User: One lysine on a helix of the DUF1871 domain-containing protein from Leptotrichia sits among two acidic side chains and two leucines of an antibody Fv.

The target sequence is: MKFKKYNKKEEMYKIKKLENNIKEIIDFWDPIKLLSFAPQDEYDFEIKQIKNKMLINKDIKTDELALVIQTVFKNAFGEDVYYSDENIEFDIAKKILKKCI

The starting Fv is: VH: QVQLQESGAGLVKPSETLSLTCGVAGGSVDDYYWSWIRQPPGKGLEWIGEIDSSGNTNYNPSLKSRVTISVDTSKSQFSLKLSSVTAADTAVYYCARTDGRIILILALDYWGQGTLVTVSS VL: DIQMTQSPSILSASVGDRVTITCRASQSDVIGLAWYQQKPGKAPTLVIYDALLLASGVPSRFSGTESGTEFTLTISSLQPDDFATYYCQQLDPDPNTFGQGTKLEIK

The predicted pose of the binder on its target:
Amino acid sequence: MKFKKYNKKEEMYKIKKLENNIKEIIDFWDPIKLLSFAPQDEYDFEIKQIKNKMLINKDIKTDELALVIQTVFKNAFGEDVYYSDENIEFDIAKKILKKCI
Amino acid sequence: QVQLQESGAGLVKPSETLSLTCGVAGGSVDDYYWSWIRQPPGKGLEWIGEIDSSGNTNYNPSLKSRVTISVDTSKSQFSLKLSSVTAADTAVYYCARTDGRIILILALDYWGQGTLVTVSS
Amino acid sequence: DIQMTQSPSILSASVGDRVTITCRASQSDVIGLAWYQQKPGKAPTLVIYDALLLASGVPSRFSGTESGTEFTLTISSLQPDDFATYYCQQLDPDPNTFGQGTKLEIK
């Protein structure tokens, strides 16, 4: 495997790109159905948490990322507002990983 | 658990070099960025620069011509030299840690207690 | 160089108040915006990182926002321990810069 030499500037650009890619997928998913009523940044807190988990574990697998998504949204909205669906969470995780590789 | 402690002379004469060391206890210097920040009395914070465990530095352009930051991983220490000081360099100097692993957003999560350096004749 | 402009410079408030401190970047695409709390004679402590996320051990009454070049720190119900000076810091683009600070003092 080749080793690429990154400077700090290139790493920060990659982090911004990852965040934007996650945002695009999460906002389109709109799991609480809030974006028609609320600011377009409504999920930005959850998006940053997902991004940070992916940054910590760059080899994260789809099922692990699906659990991150579930946990983040349950914590943010509670189980009486966010209805977890493992198939949907897996599909969202798969989309994120495909777009952010 | 990680503890940072600044040390060095608290009084420096104008035109001389300010020299400080930050000792790192309770953790490794690897996988982190190590920063120097200063605060003139009664004023705000100014970032001086940072270094990683491999010796790569990034400096505040306003100070770059006078600043050298170095790291000694075997001693768990990093240091600051600021040359040609004037009274404007009188400040409390802090060392701080940033989690510089490629997967974490950089913020100064641990700070030393600070040491005052006075530049006076 | 990017400038981080904080407002207000001094904020007087009472316990229980909701307070908001603003940090504005002179250019877009700031990354790694952090907020620090500093009490007299002490080193700063991290409150918020990545504009929105609470540092470990920070009470949930603290929150951050990010919109374009505007960043805020909000304390929803001010407590006596919250009277301090607050600084924002941006981590990209280089050089890392701090705002000039906001002193939050008792009314």

How are its variants judged?

Advisor: Each is compared with the incumbent, the best design so far, using interface scores from predicted structures, so structures and outcomes alike are computed, not measured. That lysine is target Lys48; numbering is sequential along each chain rather than by an antibody scheme.

User: What does light-chain I31Q/L52Y do?

Advisor: It is predicted to impair binding. Light-chain Ile31 rests on target Met12 and Lys16, and light-chain Leu52 on target Asp44, Phe45 and Lys48. Polar glutamine or bulky tyrosine may fit less well, but the variant has no reliable pose.

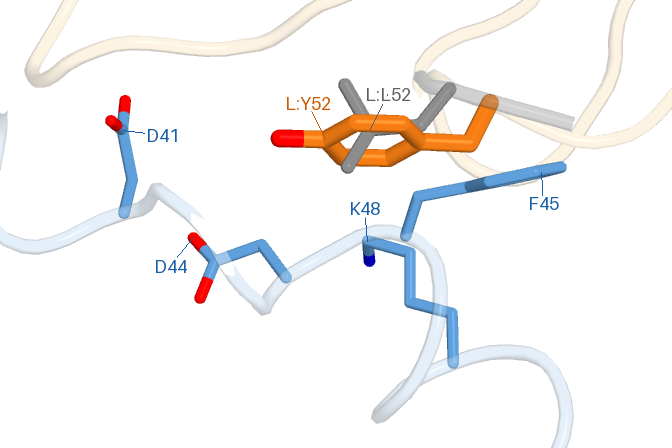
Light-chain L52Y beside target Asp44, Phe45 and Lys48, with the old side chain gray, the new orange and target residues blue. In every panel, a dashed line is a polar contact in that particular model; the text counts only contacts that most of the models share.

User: And light-chain D50G/N96P?

Advisor: Computed binding goes down sharply. Light-chain Asp50 forms salt bridges with target Lys48 and Lys51, whereas light-chain Asn96 only grazes target Lys8. The new arrangement is uncertain; the missing charge is a likely cause, though proline could also distort CDR-L3.

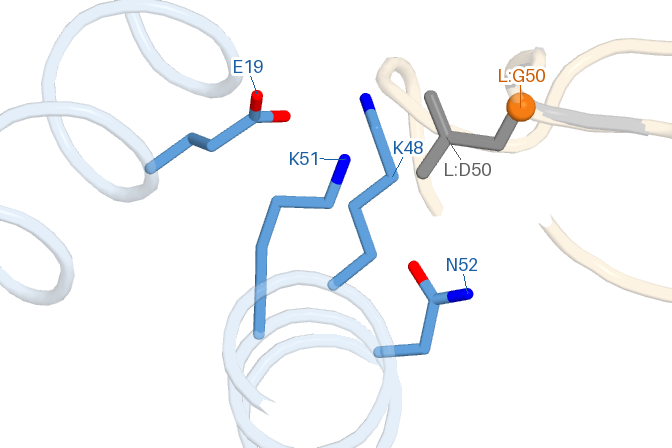
Light-chain D50G, overlaid on the incumbent's pose, near target Glu19, Lys48 and Lys51.

User: What about light-chain D50E/L52H/L53T?

Advisor: It is far inferior by the score and cannot be placed confidently. Glutamate keeps the charge but reaches farther, while both leucines covering target Phe45 and Lys48 become more polar. Either change could be responsible.

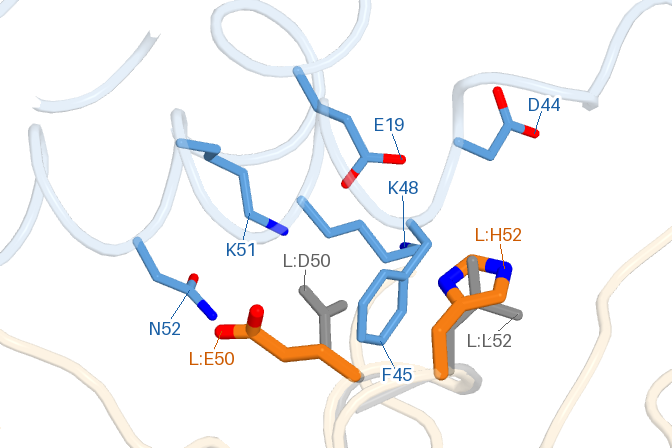
Light-chain D50E/L52H, overlaid on the incumbent's pose, near target Phe45, Lys48 and Lys51.

User: How does light-chain L52S/L53S fare?

Advisor: It is predicted to impair binding severely. No dependable pose emerges, but small polar serines probably cannot replace the leucines' packing against the target's Phe45 ring and Lys48 hydrocarbon stem.

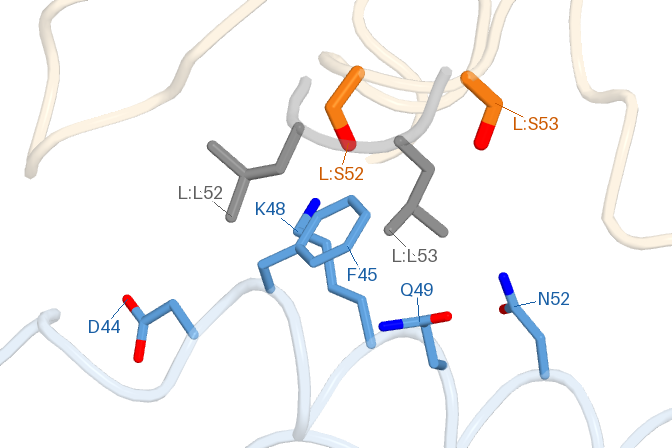
Light-chain L52S/L53S beside target Asp44, Phe45 and Lys48.

User: And heavy-chain I103S with light-chain L52S?

Advisor: Computed binding goes down. The substitutions remove an isoleucine lying against target Ile56 and a leucine against target Phae45. Lost nonpolar contact is plausible, though the geometry is unresolved and neither substitution is isolated.

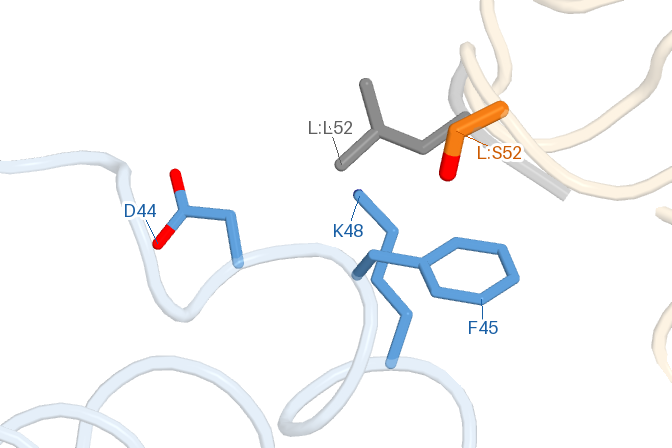
Light-chain L52S beside target Asp44, Phe45 and Lys48.

User: What of heavy-chain I102L with light-chain L91I?

Advisor: Predicted binding is essentially unchanged, so the incumbent stays. The heavy-chain residue trades glancing contacts with target Leu55 and Lys58 for packing against Ile56. The light-chain residue still just brushes target Lys8 and Met12.

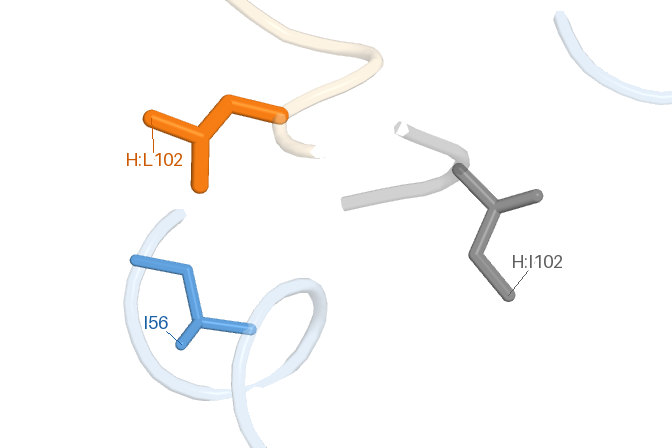
Heavy-chain I102L near target Ile56, with the old binder overlaid on the new pose.

User: Heavy-chain I105F with light-chain L53D?

Advisor: This variant is far inferior by the score, with no trustworthy pose. Phenylalanine may crowd target Ile15, where heavy-chain Ile105 sits, and aspartate would put a charge against the nonpolar ring of target Phe45.

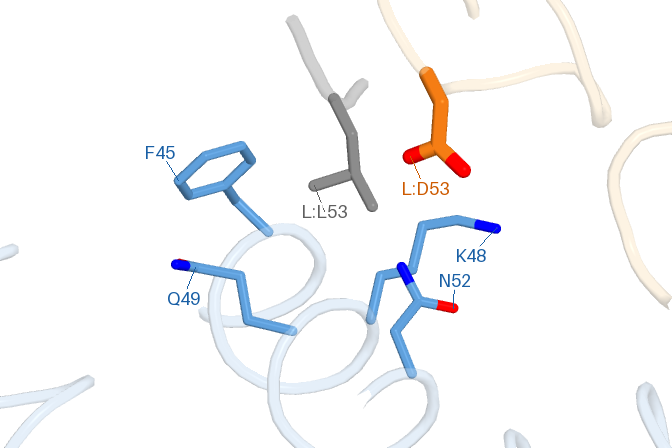
Light-chain L53D beside target Phe45 and Lys48.

User: What happens with heavy-chain I102V and light-chain D50T?

Advisor: Computed binding goes down steeply, and the new contacts are uncertain. Valine trims a marginal side chain, so the likelier cause is that neutral threonine cannot form salt bridges with target Lys48 and Lys51.

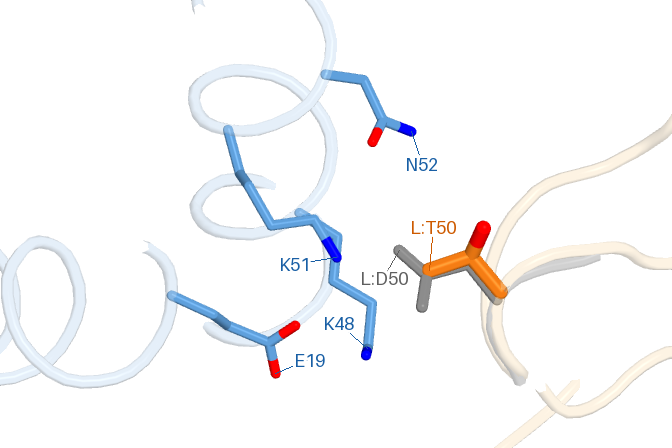
Light-chain D50T, overlaid on the incumbent's pose, near target Lys48 and Lys51.

User: And heavy-chain I105V/L106H with light-chain L52T?

Advisor: It is inferior by the score. Valine and threonine shorten side chains that meet target Ile15 and Phae45, respectively, while histidine replaces a leucine skimming target Met12. Packing may loosen, but no reliable pose confirms it.

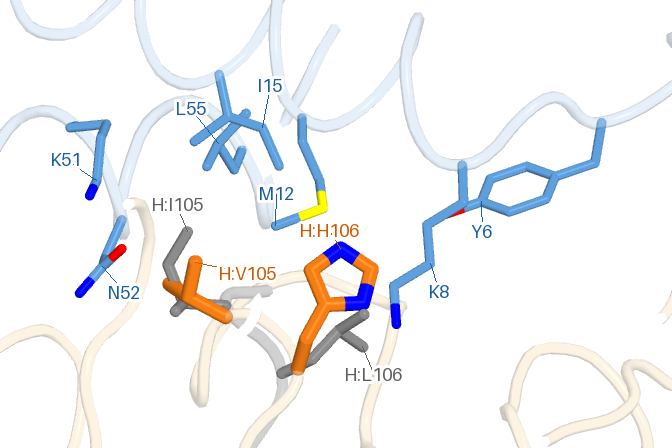
Heavy-chain I105V/L106H near target Lys8, Met12 and Ile15.

User: How about heavy-chain I102R/I103S?

Advisor: Computed binding stays about level, and the starting design remains the incumbent. Neither new residue keeps hold of the target, suggesting that heavy-chain Ile103's contact with target Ile56 is dispensable.

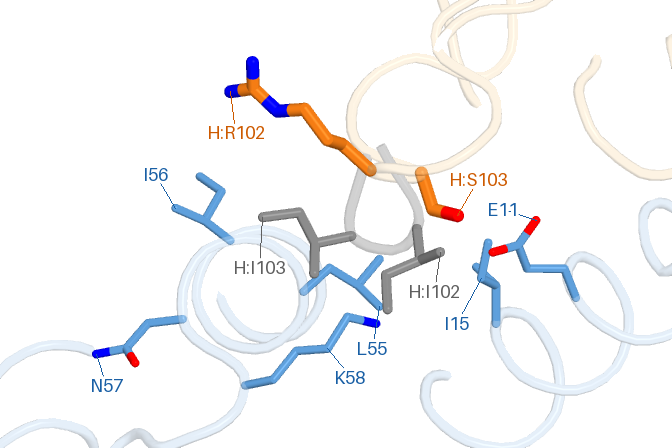
Heavy-chain I102R/I103S near target Leu55, Ile56 and Lys58.

User: Heavy-chain I102E with light-chain D50L?

Advisor: The pair is predicted to impair binding greatly, leaving the pose undetermined. Heavy-chain position 102 tolerates other replacements, so suspicion falls on the light-chain leucine, which resembles aspartate in shape but offers the target's lysines no charge.

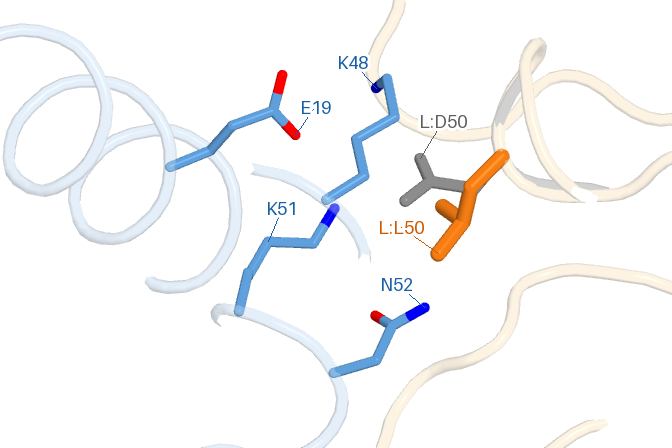
Light-chain D50L, overlaid on the incumbent's pose, near target Lys48 and Lys51.

User: What does heavy-chain V29I/I103P do?

Advisor: It is superior by the score and becomes the incumbent. Neither new residue touches the target steadily, and heavy-chain Ile103's contact with target Ile56 disappears. The pose shifts, however: heavy-chain Ile102 and Leu104 meet target Asn52 and Ile15, respectively, and light-chain Pro93 meets target Lys8. Proline may reshape CDR-H3, though its effect is not isolated.

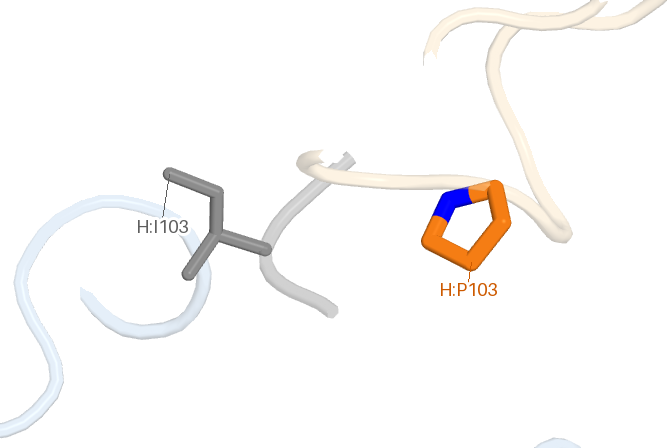
Heavy-chain I103P, with the old binder overlaid on the new pose and no target residue near enough to draw.

User: And heavy-chain Y33V/P103S with light-chain P93A?

Advisor: Computed binding goes up, and all three are carried forward. Valine gives up tyrosine's faint contact with target Tyr6, serine grazes target Ile15, and alanine loses proline's packing against target Lys8. As the pose shifts again, heavy-chain Ile102 leaves target Asn52 and Ile56. Light-chain Asp92 gains a salt bridge to target Lys16, and light-chain Asn96 a hydrogen bond to target Lys8; these may outweigh the lost packing.

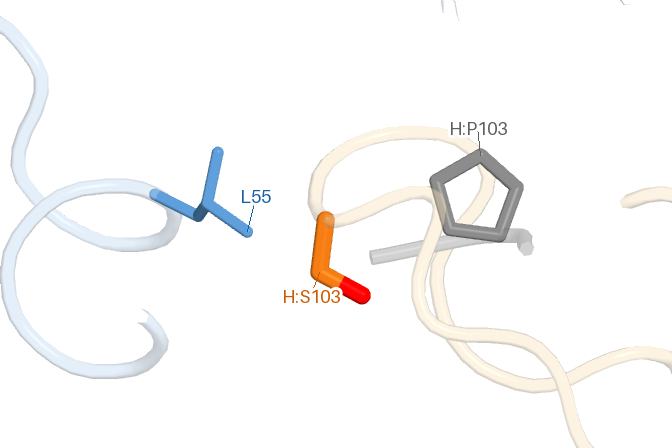
Heavy-chain P103S near target Leu55, with the old binder overlaid on the new pose.

User: What about heavy-chain R101V with light-chain L53I?

Advisor: It is predicted to impair binding. Valine brushes target Tyr6, whereas the arginine has no stable partner. Isoleucine keeps contact with target Phe45 but loses Lys48, so leucine's branching may suit this surface better.

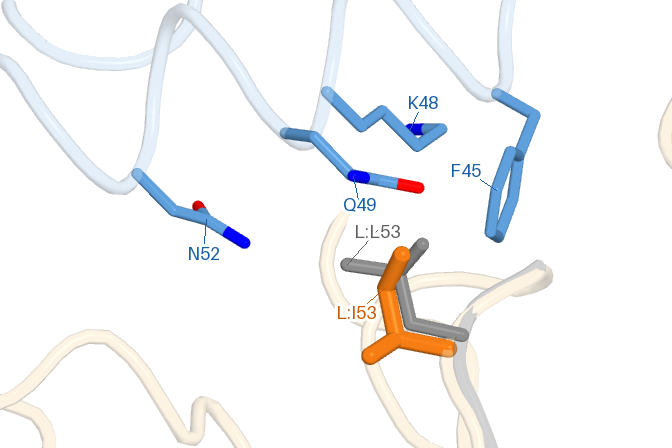
Light-chain L53I beside target Phe45 and Lys48.

User: Heavy-chain R101I/L106E?

Advisor: By the score it is far inferior. Neither position holds a target contact before or after, although light-chain Ile31 loses its packing against target Ile15. The contacts do not explain so large a drop.

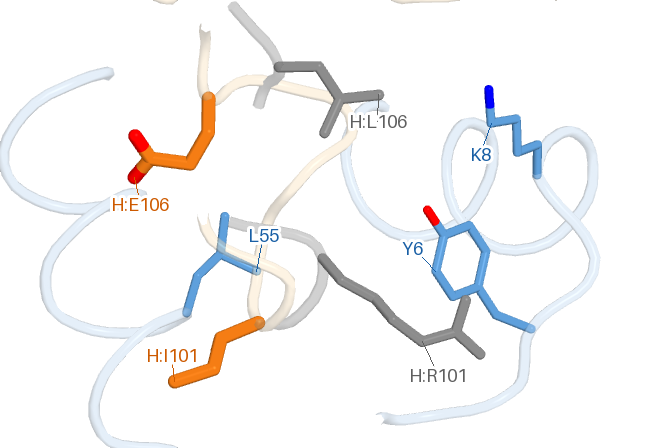
Heavy-chain R101I/L106E near target Tyr6, Lys8 and Leu55.

User: How does heavy-chain R101D with light-chain D94E fare?

Advisor: Computed binding goes down. The incumbent's light-chain Asp94 forms a salt bridge with target Lys8; glutamate keeps the packing but loses the bridge, perhaps through its extra length. Heavy-chain Asp101 finds no partner, and new packing of heavy-chain Val33 and Asp52 against target Tyr6 apparently fails to compensate.

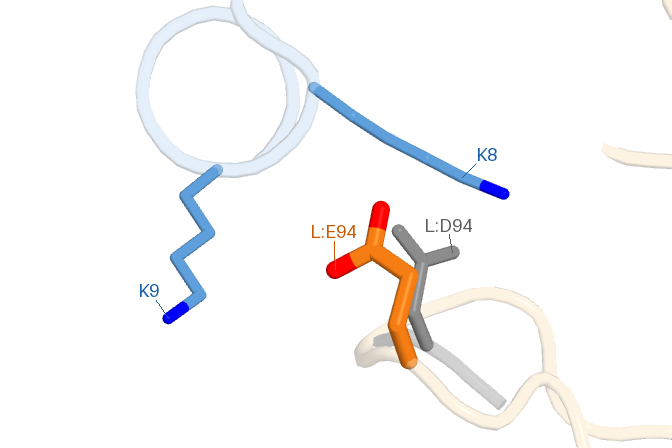
Light-chain D94E beside target Lys8 and Lys9.

User: And light-chain D29S/D94Q?

Advisor: It is predicted to impair binding markedly. Serine loses light-chain Asp29's backbone hydrogen bond with target Lys16. Glutamine lies against target Lys8 without a salt bridge, and light-chain Asn96's hydrogen bond to that lysine also vanishes. Removing two acids probably suits this lysine-rich helix poorly.

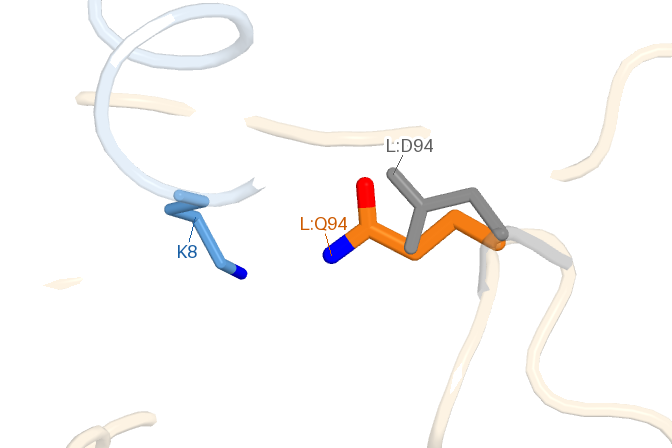
Light-chain D94Q beside target Lys8.

User: What about heavy-chain S103R/L106G?

Advisor: It is predicted to improve binding and becomes the incumbent. Where serine merely grazes target Ile15, the long arginine lies against target Tyr6 and hydrogen-bonds to it. Heavy-chain Asp31 gains a hydrogen bond to the target's Met1 backbone, and heavy-chain Val33 and Asp52 settle against target Phe3. Glycine, like the leucine it replaces, makes no lasting contact but may let the loop adjust, so neither substitution earns sole credit.

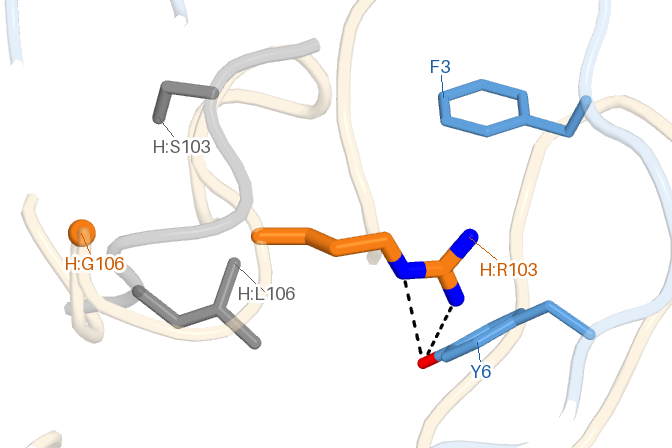
Heavy-chain S103R/L106G near target Phe3 and Tyr6, with the old binder overlaid on the new pose.

User: Which design ranks highest overall?

Advisor: The one carrying heavy-chain V29I/Y33V/I103R/L106G and light-chain P93A. It is far superior to the start by the score, and its interface is confidently predicted.

Its sequence is: VH: QVQLQESGAGLVKPSETLSLTCGVAGGSIDDYVWSWIRQPPGKGLEWIGEIDSSGNTNYNPSLKSRVTISVDTSKSQFSLKLSSVTAADTAVYYCARTDGRIRLIGALDYWGQGTLVTVSS VL: DIQMTQSPSILSASVGDRVTITCRASQSDVIGLAWYQQKPGKAPTLVIYDALLLASGVPSRFSGTESGTEFTLTISSLQPDDFATYYCQQLDADPNTFGQGTKLEIK

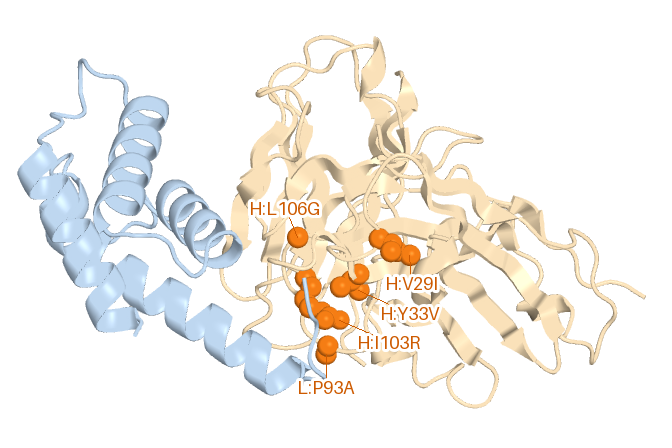
The whole final complex, with the target pale blue, the binder pale orange and side chains differing from the start as orange spheres.

User: What does this target want from a binder?

Advisor: The predictions favor short acidic side chains facing its lysines: light-chain Asp50 for target Lys48 and Lys51, and light-chain Asp94 for target Lys8. They also favor leucines at light-chain positions 52 and 53, covering target Phae45 and Lys48.

In the highest-ranked model, aliphatic light-chain Ile31 and heavy-chain Leu104 cover target Met12 and Ile15, while heavy-chain Arg103 and Val33 reach target Tyr6 and Phe3, respectively. Heavy-chain Glu50 and light-chain Glu66 add salt bridges, though no variant tests them or heavy-chain Leu104.

Heavy-chain positions 102 and 103 appear to accept varied chemistry. The predictions disfavor neutralizing or lengthening the two light-chain aspartates and making the paired leucines smaller, more polar or differently branched. Because every variant combines substitutions, these preferences for individual positions remain inferences.